Scientist: A tryptophan sits on a strand at the binding site of our target, a DUF4279 domain-containing protein from Cupriavidus. The target sequence is: MLTRMYASLCFYSDQFDPEALADTIGLSTYDYSRKGERRALGVVPHSVLTVTSRDEIEGCSADVHIMSLIEKISPMYQHIRAALGSDGYILCFLFCEGNIENVGVHVSPQTLRQLVAIDAGLSIDTWAPAATPGPEDGDEDGDEDAPHHLRH

The starting design, a 71-residue minibinder, is: PSELERGVAEYRRVVDELRRTGEETVEAHFDLDNGSSHTVTGYAEDVDELARALDDAPQLVRQDLFALRRQ

How do they meet?

Colleague: The binder's first and third helices meet that tryptophan, W127, and the third continues across target Y6, F93 and Y89. The second lies against target R38, A40 and L41. All the structures and shifts in binding we discuss come from computation, not measurement.

Scientist: What does the binder mutation E49Q do? The glutamate, in helix 2, touches target A40 and L150.

Colleague: The candidate ranks about level with the start, which remains the current lead. Glutamine stays against A40 and hydrogen-bonds to its backbone, but leaves L150. The negative charge seems dispensable here.

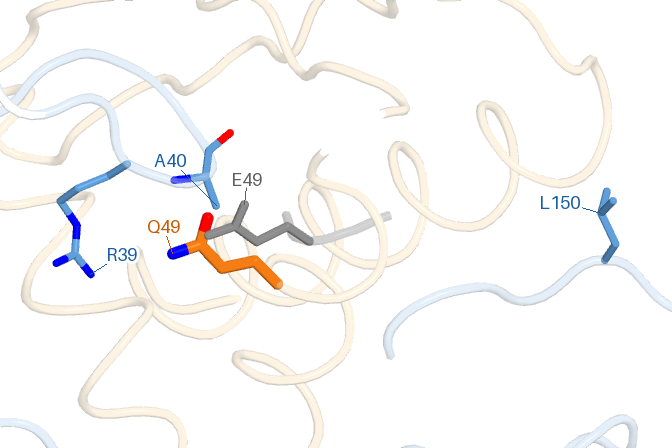
E49Q near target R39, A40 and L150, with the old side chain gray, the new one orange and target residues blue. Only one of the repeated predictions is pictured each time, with dashes for its possible hydrogen bonds; the discussion ignores those that don't recur across predictions.

Scientist: What about Y11L with F66I? Y11 in helix 1 rests on target L41, and F66 in helix 3 on target Y89 and L91.

Colleague: Together they are expected to reduce affinity. No reliable pose emerges, so the new contacts are unknown. Smaller side chains may fill the interface less well, but I cannot separate the two mutations.

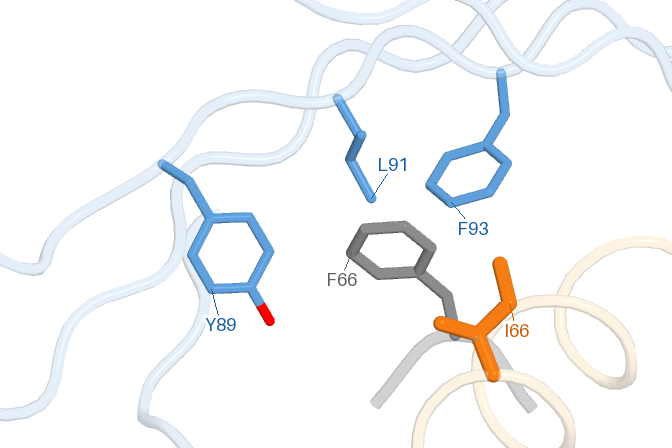
F66I beside target Y89, L91 and F93.

Scientist: Take D56N with R70N. Binder D56 is near the like-charged target D141, while R70 lies on target Y89.

Colleague: The ranking hardly moves, and neither is kept. The binder shifts, with N56 hydrogen-bonding to target R54 and N70 touching target P45, while binder Q59 loses its hydrogen bond to target Y6. Gains and losses may cancel.

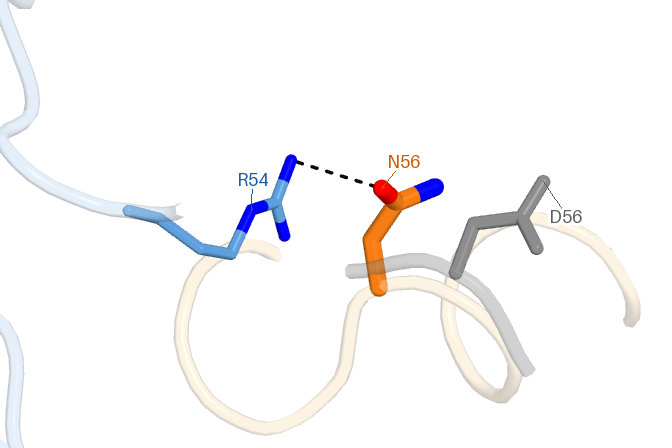
D56N beside target R54, with the old binder laid onto the new pose.

Scientist: And P58L with Q63S, both in helix 3? The proline contacts target W127, and the glutamine target F93.

Colleague: That candidate ranks lower than the start, and its placement is uncertain. Proline may help set the beginning of the helix, and serine may be too short to reach F93. Either could account for it.

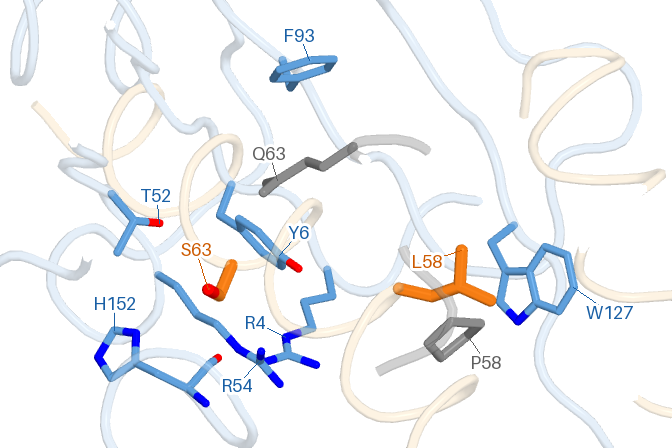
Q63S and P58L laid onto the earlier pose, near target residues including Y6, F93 and W127.

Scientist: Binder L4, in helix 1, sits against target D125 and W127. How does L4D fare?

Colleague: It is expected to reduce affinity. There is no dependable structure to inspect, but aspartate would take a nonpolar partner from the tryptophan and put a negative charge beside D125, both plausibly unfavorable.

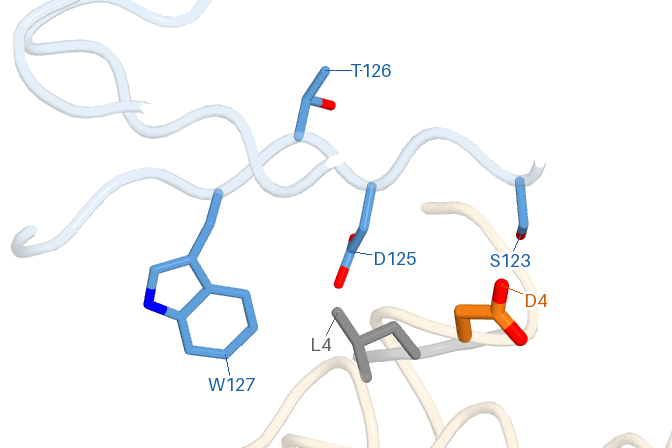
L4D near target S123, D125, T126 and W127.

Scientist: In helix 2, D46 forms a salt bridge with target R38 and touches A40. What happens with D46I?

Colleague: It ranks far lower, so the start is still the current lead. The pose is unresolved, but isoleucine cannot pair with arginine, which suggests that the salt bridge matters a good deal.

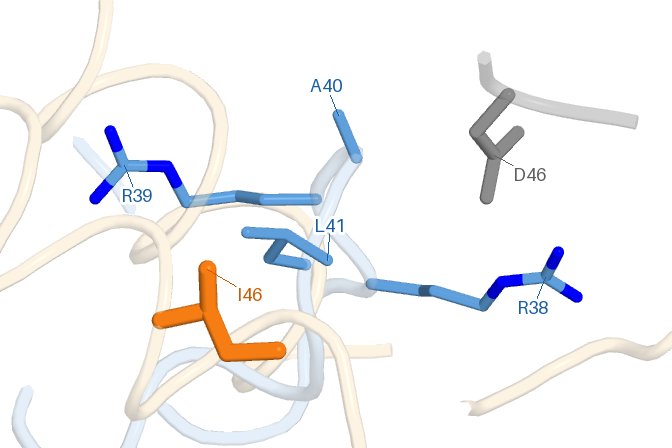
D46I laid onto the earlier pose, beside target R38, R39, A40 and L41.

Scientist: How about R62Y? This helix 3 arginine lies against target F93 and makes a salt bridge with D125.

Colleague: Tyrosine there ranks lower, and the binder cannot be placed with confidence. Arginine probably suits the spot because it offers both a hydrocarbon stretch for the ring and a positive tip for the aspartate. Tyrosine lacks that charge.

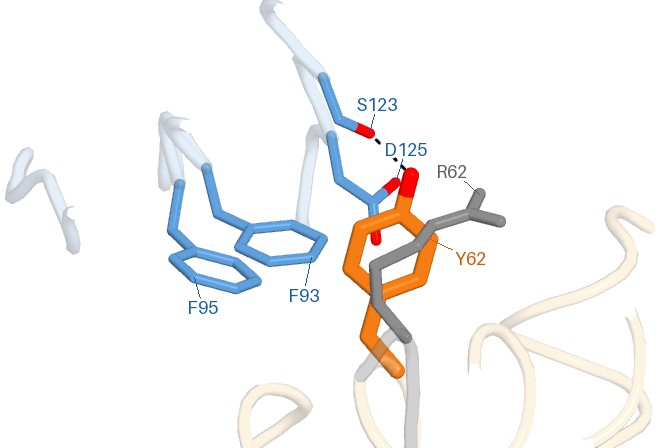
R62Y among target F93, F95, S123 and D125.

Scientist: T41, on the binder's second strand, only grazes target G42. What comes of T41N?

Colleague: Predicted affinity is essentially unchanged, and the mutation is left behind. N41 makes a backbone-to-backbone hydrogen bond with target G42, but binder Q59 loses its bond to target Y6 and binder Q71 leaves target P45, perhaps offsetting it.

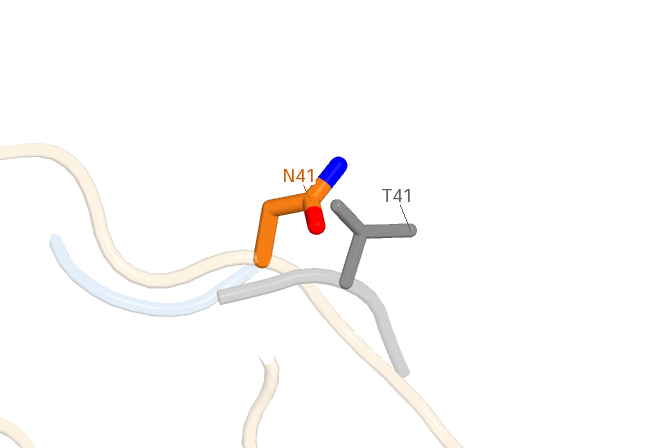
T41N, with no target residue close enough to be drawn.

Scientist: Binder A57, in the loop before helix 3, has no consistent partner on the target. What does A57D do?

Colleague: It ranks far higher and becomes the current lead. The aspartate forms a salt bridge with target R54 and a hydrogen bond with target Y6, resting against both. Binder Q59 trades its hydrogen bond to Y6 for bonds to target S8 and the F93 backbone, and the backbone of binder D56 bonds to target R4. The carboxylate likely anchors the loop and helps seat its neighbors.

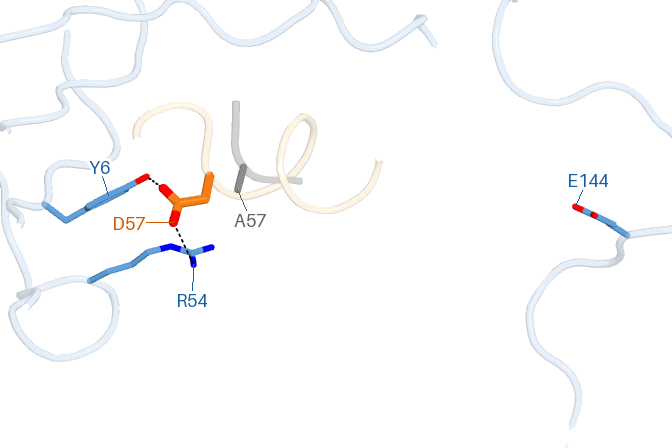
A57D near target Y6, R54 and E144.

Scientist: On that background, consider D64F in helix 3. The aspartate pairs with target R39 in the starting design, but holds no stable contact in the current lead.

Colleague: This is expected to enhance affinity greatly, and it is carried forward with A57D. The ring nestles against target L41, G42, V43 and P45. Nearby, binder R62 gains a hydrogen bond to target S123, and binder Q63 reaches target S8 and C10. Covering a nonpolar stretch with a ring, in place of an unpaired charge, is the likely benefit.

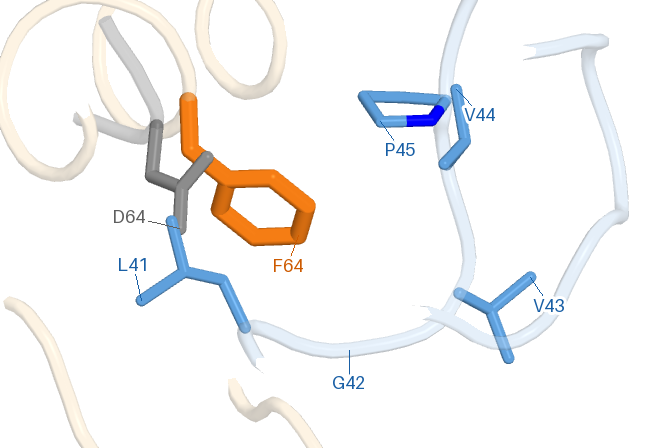
D64F beside target L41, G42, V43, V44 and P45.

Scientist: What about the binder mutations G42I and F66E together? The glycine, in strand 2, makes no lasting contact, while F66 now touches target Y89, L91 and F93.

Colleague: The pair ranks higher, so both join the current lead. I42 meets target L41. E66 still lies on L91 and F93 but leaves Y89, and binder R62 loses its bond to target S123. Extra nonpolar packing around L41 could explain the gain, though neither mutation is assessed alone.

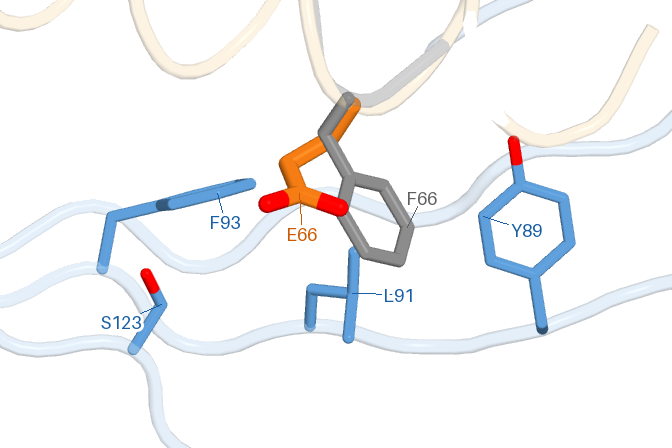
F66E near target Y89, L91, F93 and S123.

Scientist: And R20H? That helix 1 arginine has no regular contact with the target.

Colleague: It makes no appreciable difference to the ranking, and arginine stays. Histidine finds no steady partner either, so the position probably lies outside the working interface.

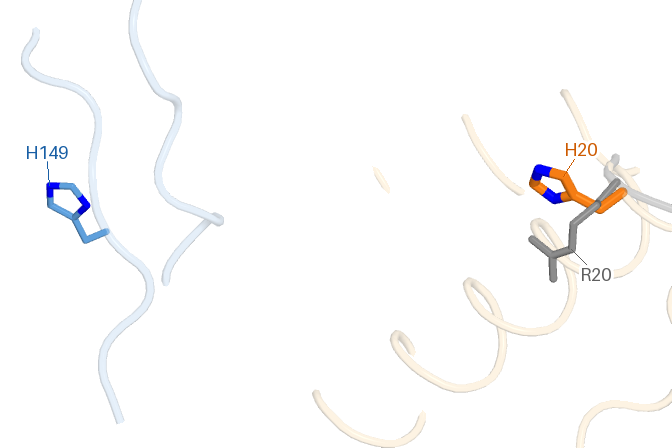
R20H with target H149.

Scientist: Binder Q59 touches target Y6, F93 and F95, and hydrogen-bonds to S8 and the F93 backbone. How does Q59N compare?

Colleague: It ranks alongside the current lead, which is retained. Asparagine keeps Y6 and F95 but loses the F93 contact and both hydrogen bonds. Those interactions may contribute less than their appearance suggests.

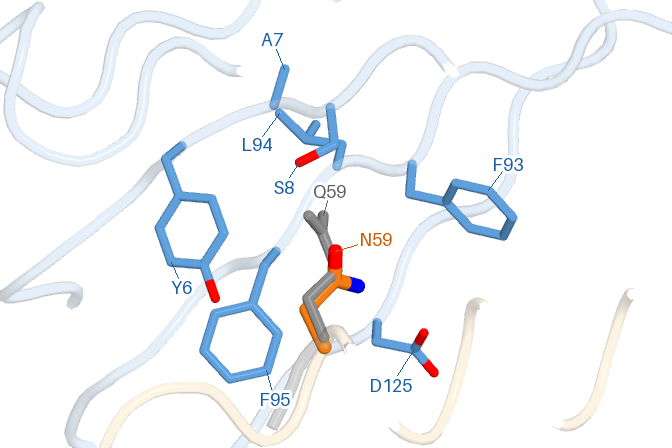
Q59N among target residues including Y6, S8, F93 and F95.

Scientist: Binder Y11 now hydrogen-bonds to the backbone of target L41 as well as leaning on that residue. What about Y11R?

Colleague: Arginine is expected to reduce affinity and is not adopted. It preserves both interactions, and binder L60 also reaches L41, so the contacts alone don't explain the drop. Perhaps a flexible, charged chain covers leucine less well than a ring.

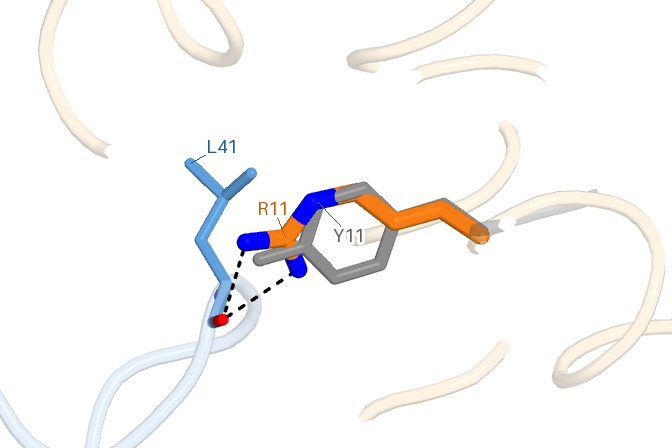
Y11R beside target L41.

Scientist: Suppose Q59S replaces the glutamine that meets target Y6, S8, F93 and F95?

Colleague: Predicted affinity holds about steady, and the current lead keeps glutamine. Like asparagine, serine touches Y6 and F95 without the hydrogen bonds. A shorter polar residue apparently suffices.

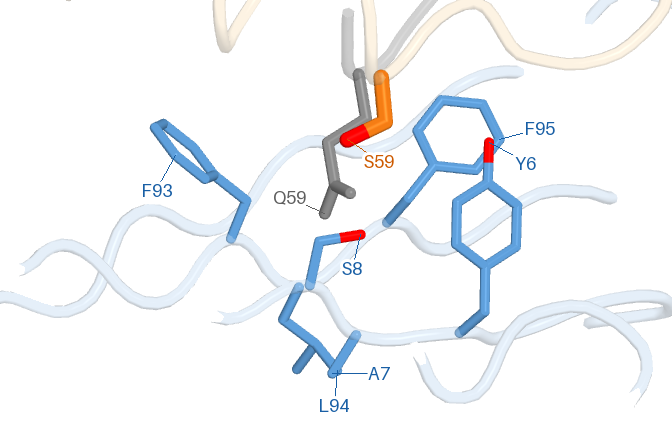
Q59S among target residues including Y6, S8, F93 and F95.

Scientist: What of E5G with R19K, in helix 1? E5 lies against target W127, and R19 just brushes target H149.

Colleague: The candidate roughly ties with the current lead, and neither mutation is taken up. Glycine scarcely reaches W127, and lysine has no persistent contact. Binder L4, V8 and P58 may cover the tryptophan well enough already.

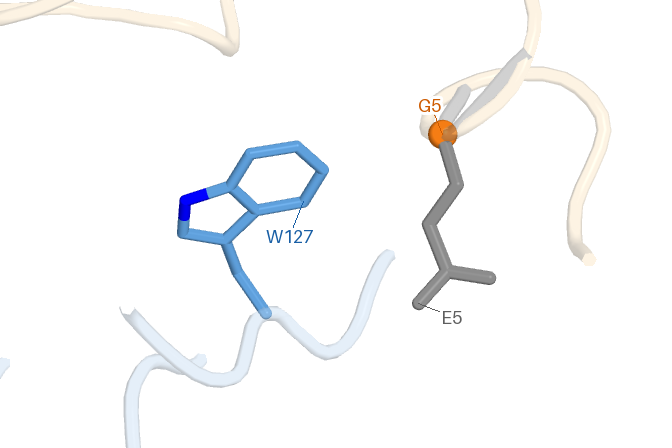
E5G beside target W127.

Scientist: And Y11V, at the tyrosine that touches target L41 and bonds to its backbone?

Colleague: That ranks far lower. Valine still touches L41 but cannot make the hydrogen bond. Binder F64 also loses target G42 and V43, and binder P58 loses target W127. Taken with the arginine result, this suggests that tyrosine's reach, ring and hydroxyl together help seat the wider interface.

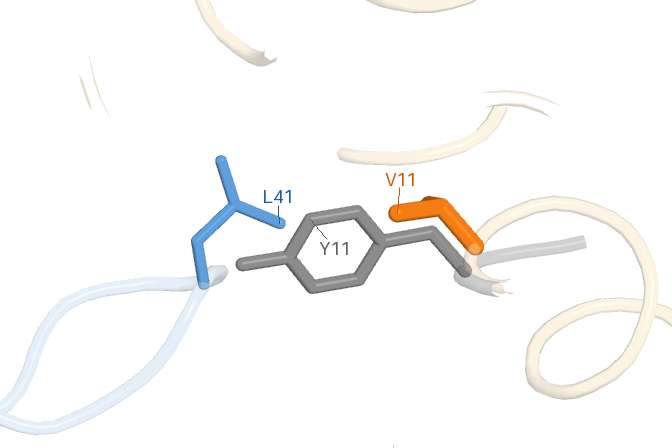
Y11V beside target L41.

Scientist: Which design comes out best overall?

Colleague: The one carrying G42I, A57D, D64F and F66E. It ranks far higher than the start, and its interface is predicted with confidence. Its sequence is: PSELERGVAEYRRVVDELRRTGEETVEAHFDLDNGSSHTVTIYAEDVDELARALDDDPQLVRQFLEALRRQ

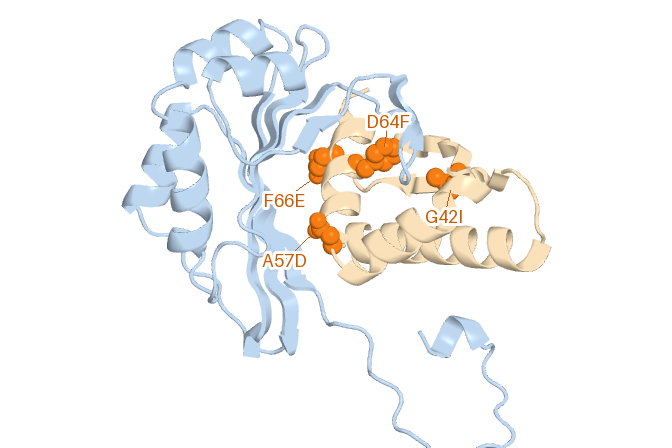
The final complex, with the target pale blue, the binder pale orange and side chains that differ from the start as orange spheres.

Scientist: So what does this target want from a binder?

Colleague: The predictions most clearly favor an aspartate at binder position 57, facing target R54 and Y6, and a large nonpolar ring at 64, against the target stretch from L41 to P45. Both put a previously idle position to use. They also favor tyrosine at 11 for target L41, an acid at 46 for target R38, arginine at 62 for target D125 and F93, and a nonpolar residue at 4 for target W127. Isoleucine at 42 and glutamate at 66 are supported only as a pair.

Binder position 59 tolerates shorter polar side chains, and 20, 41 and 49 seem indifferent to the mutations tried, so an extra modelled hydrogen bond is no guarantee of a higher rank. The predictions argue against removing the charges that face target R38 and D125, placing an acid at binder position 4, exchanging binder Y11 for valine or arginine, or combining P58L with Q63S.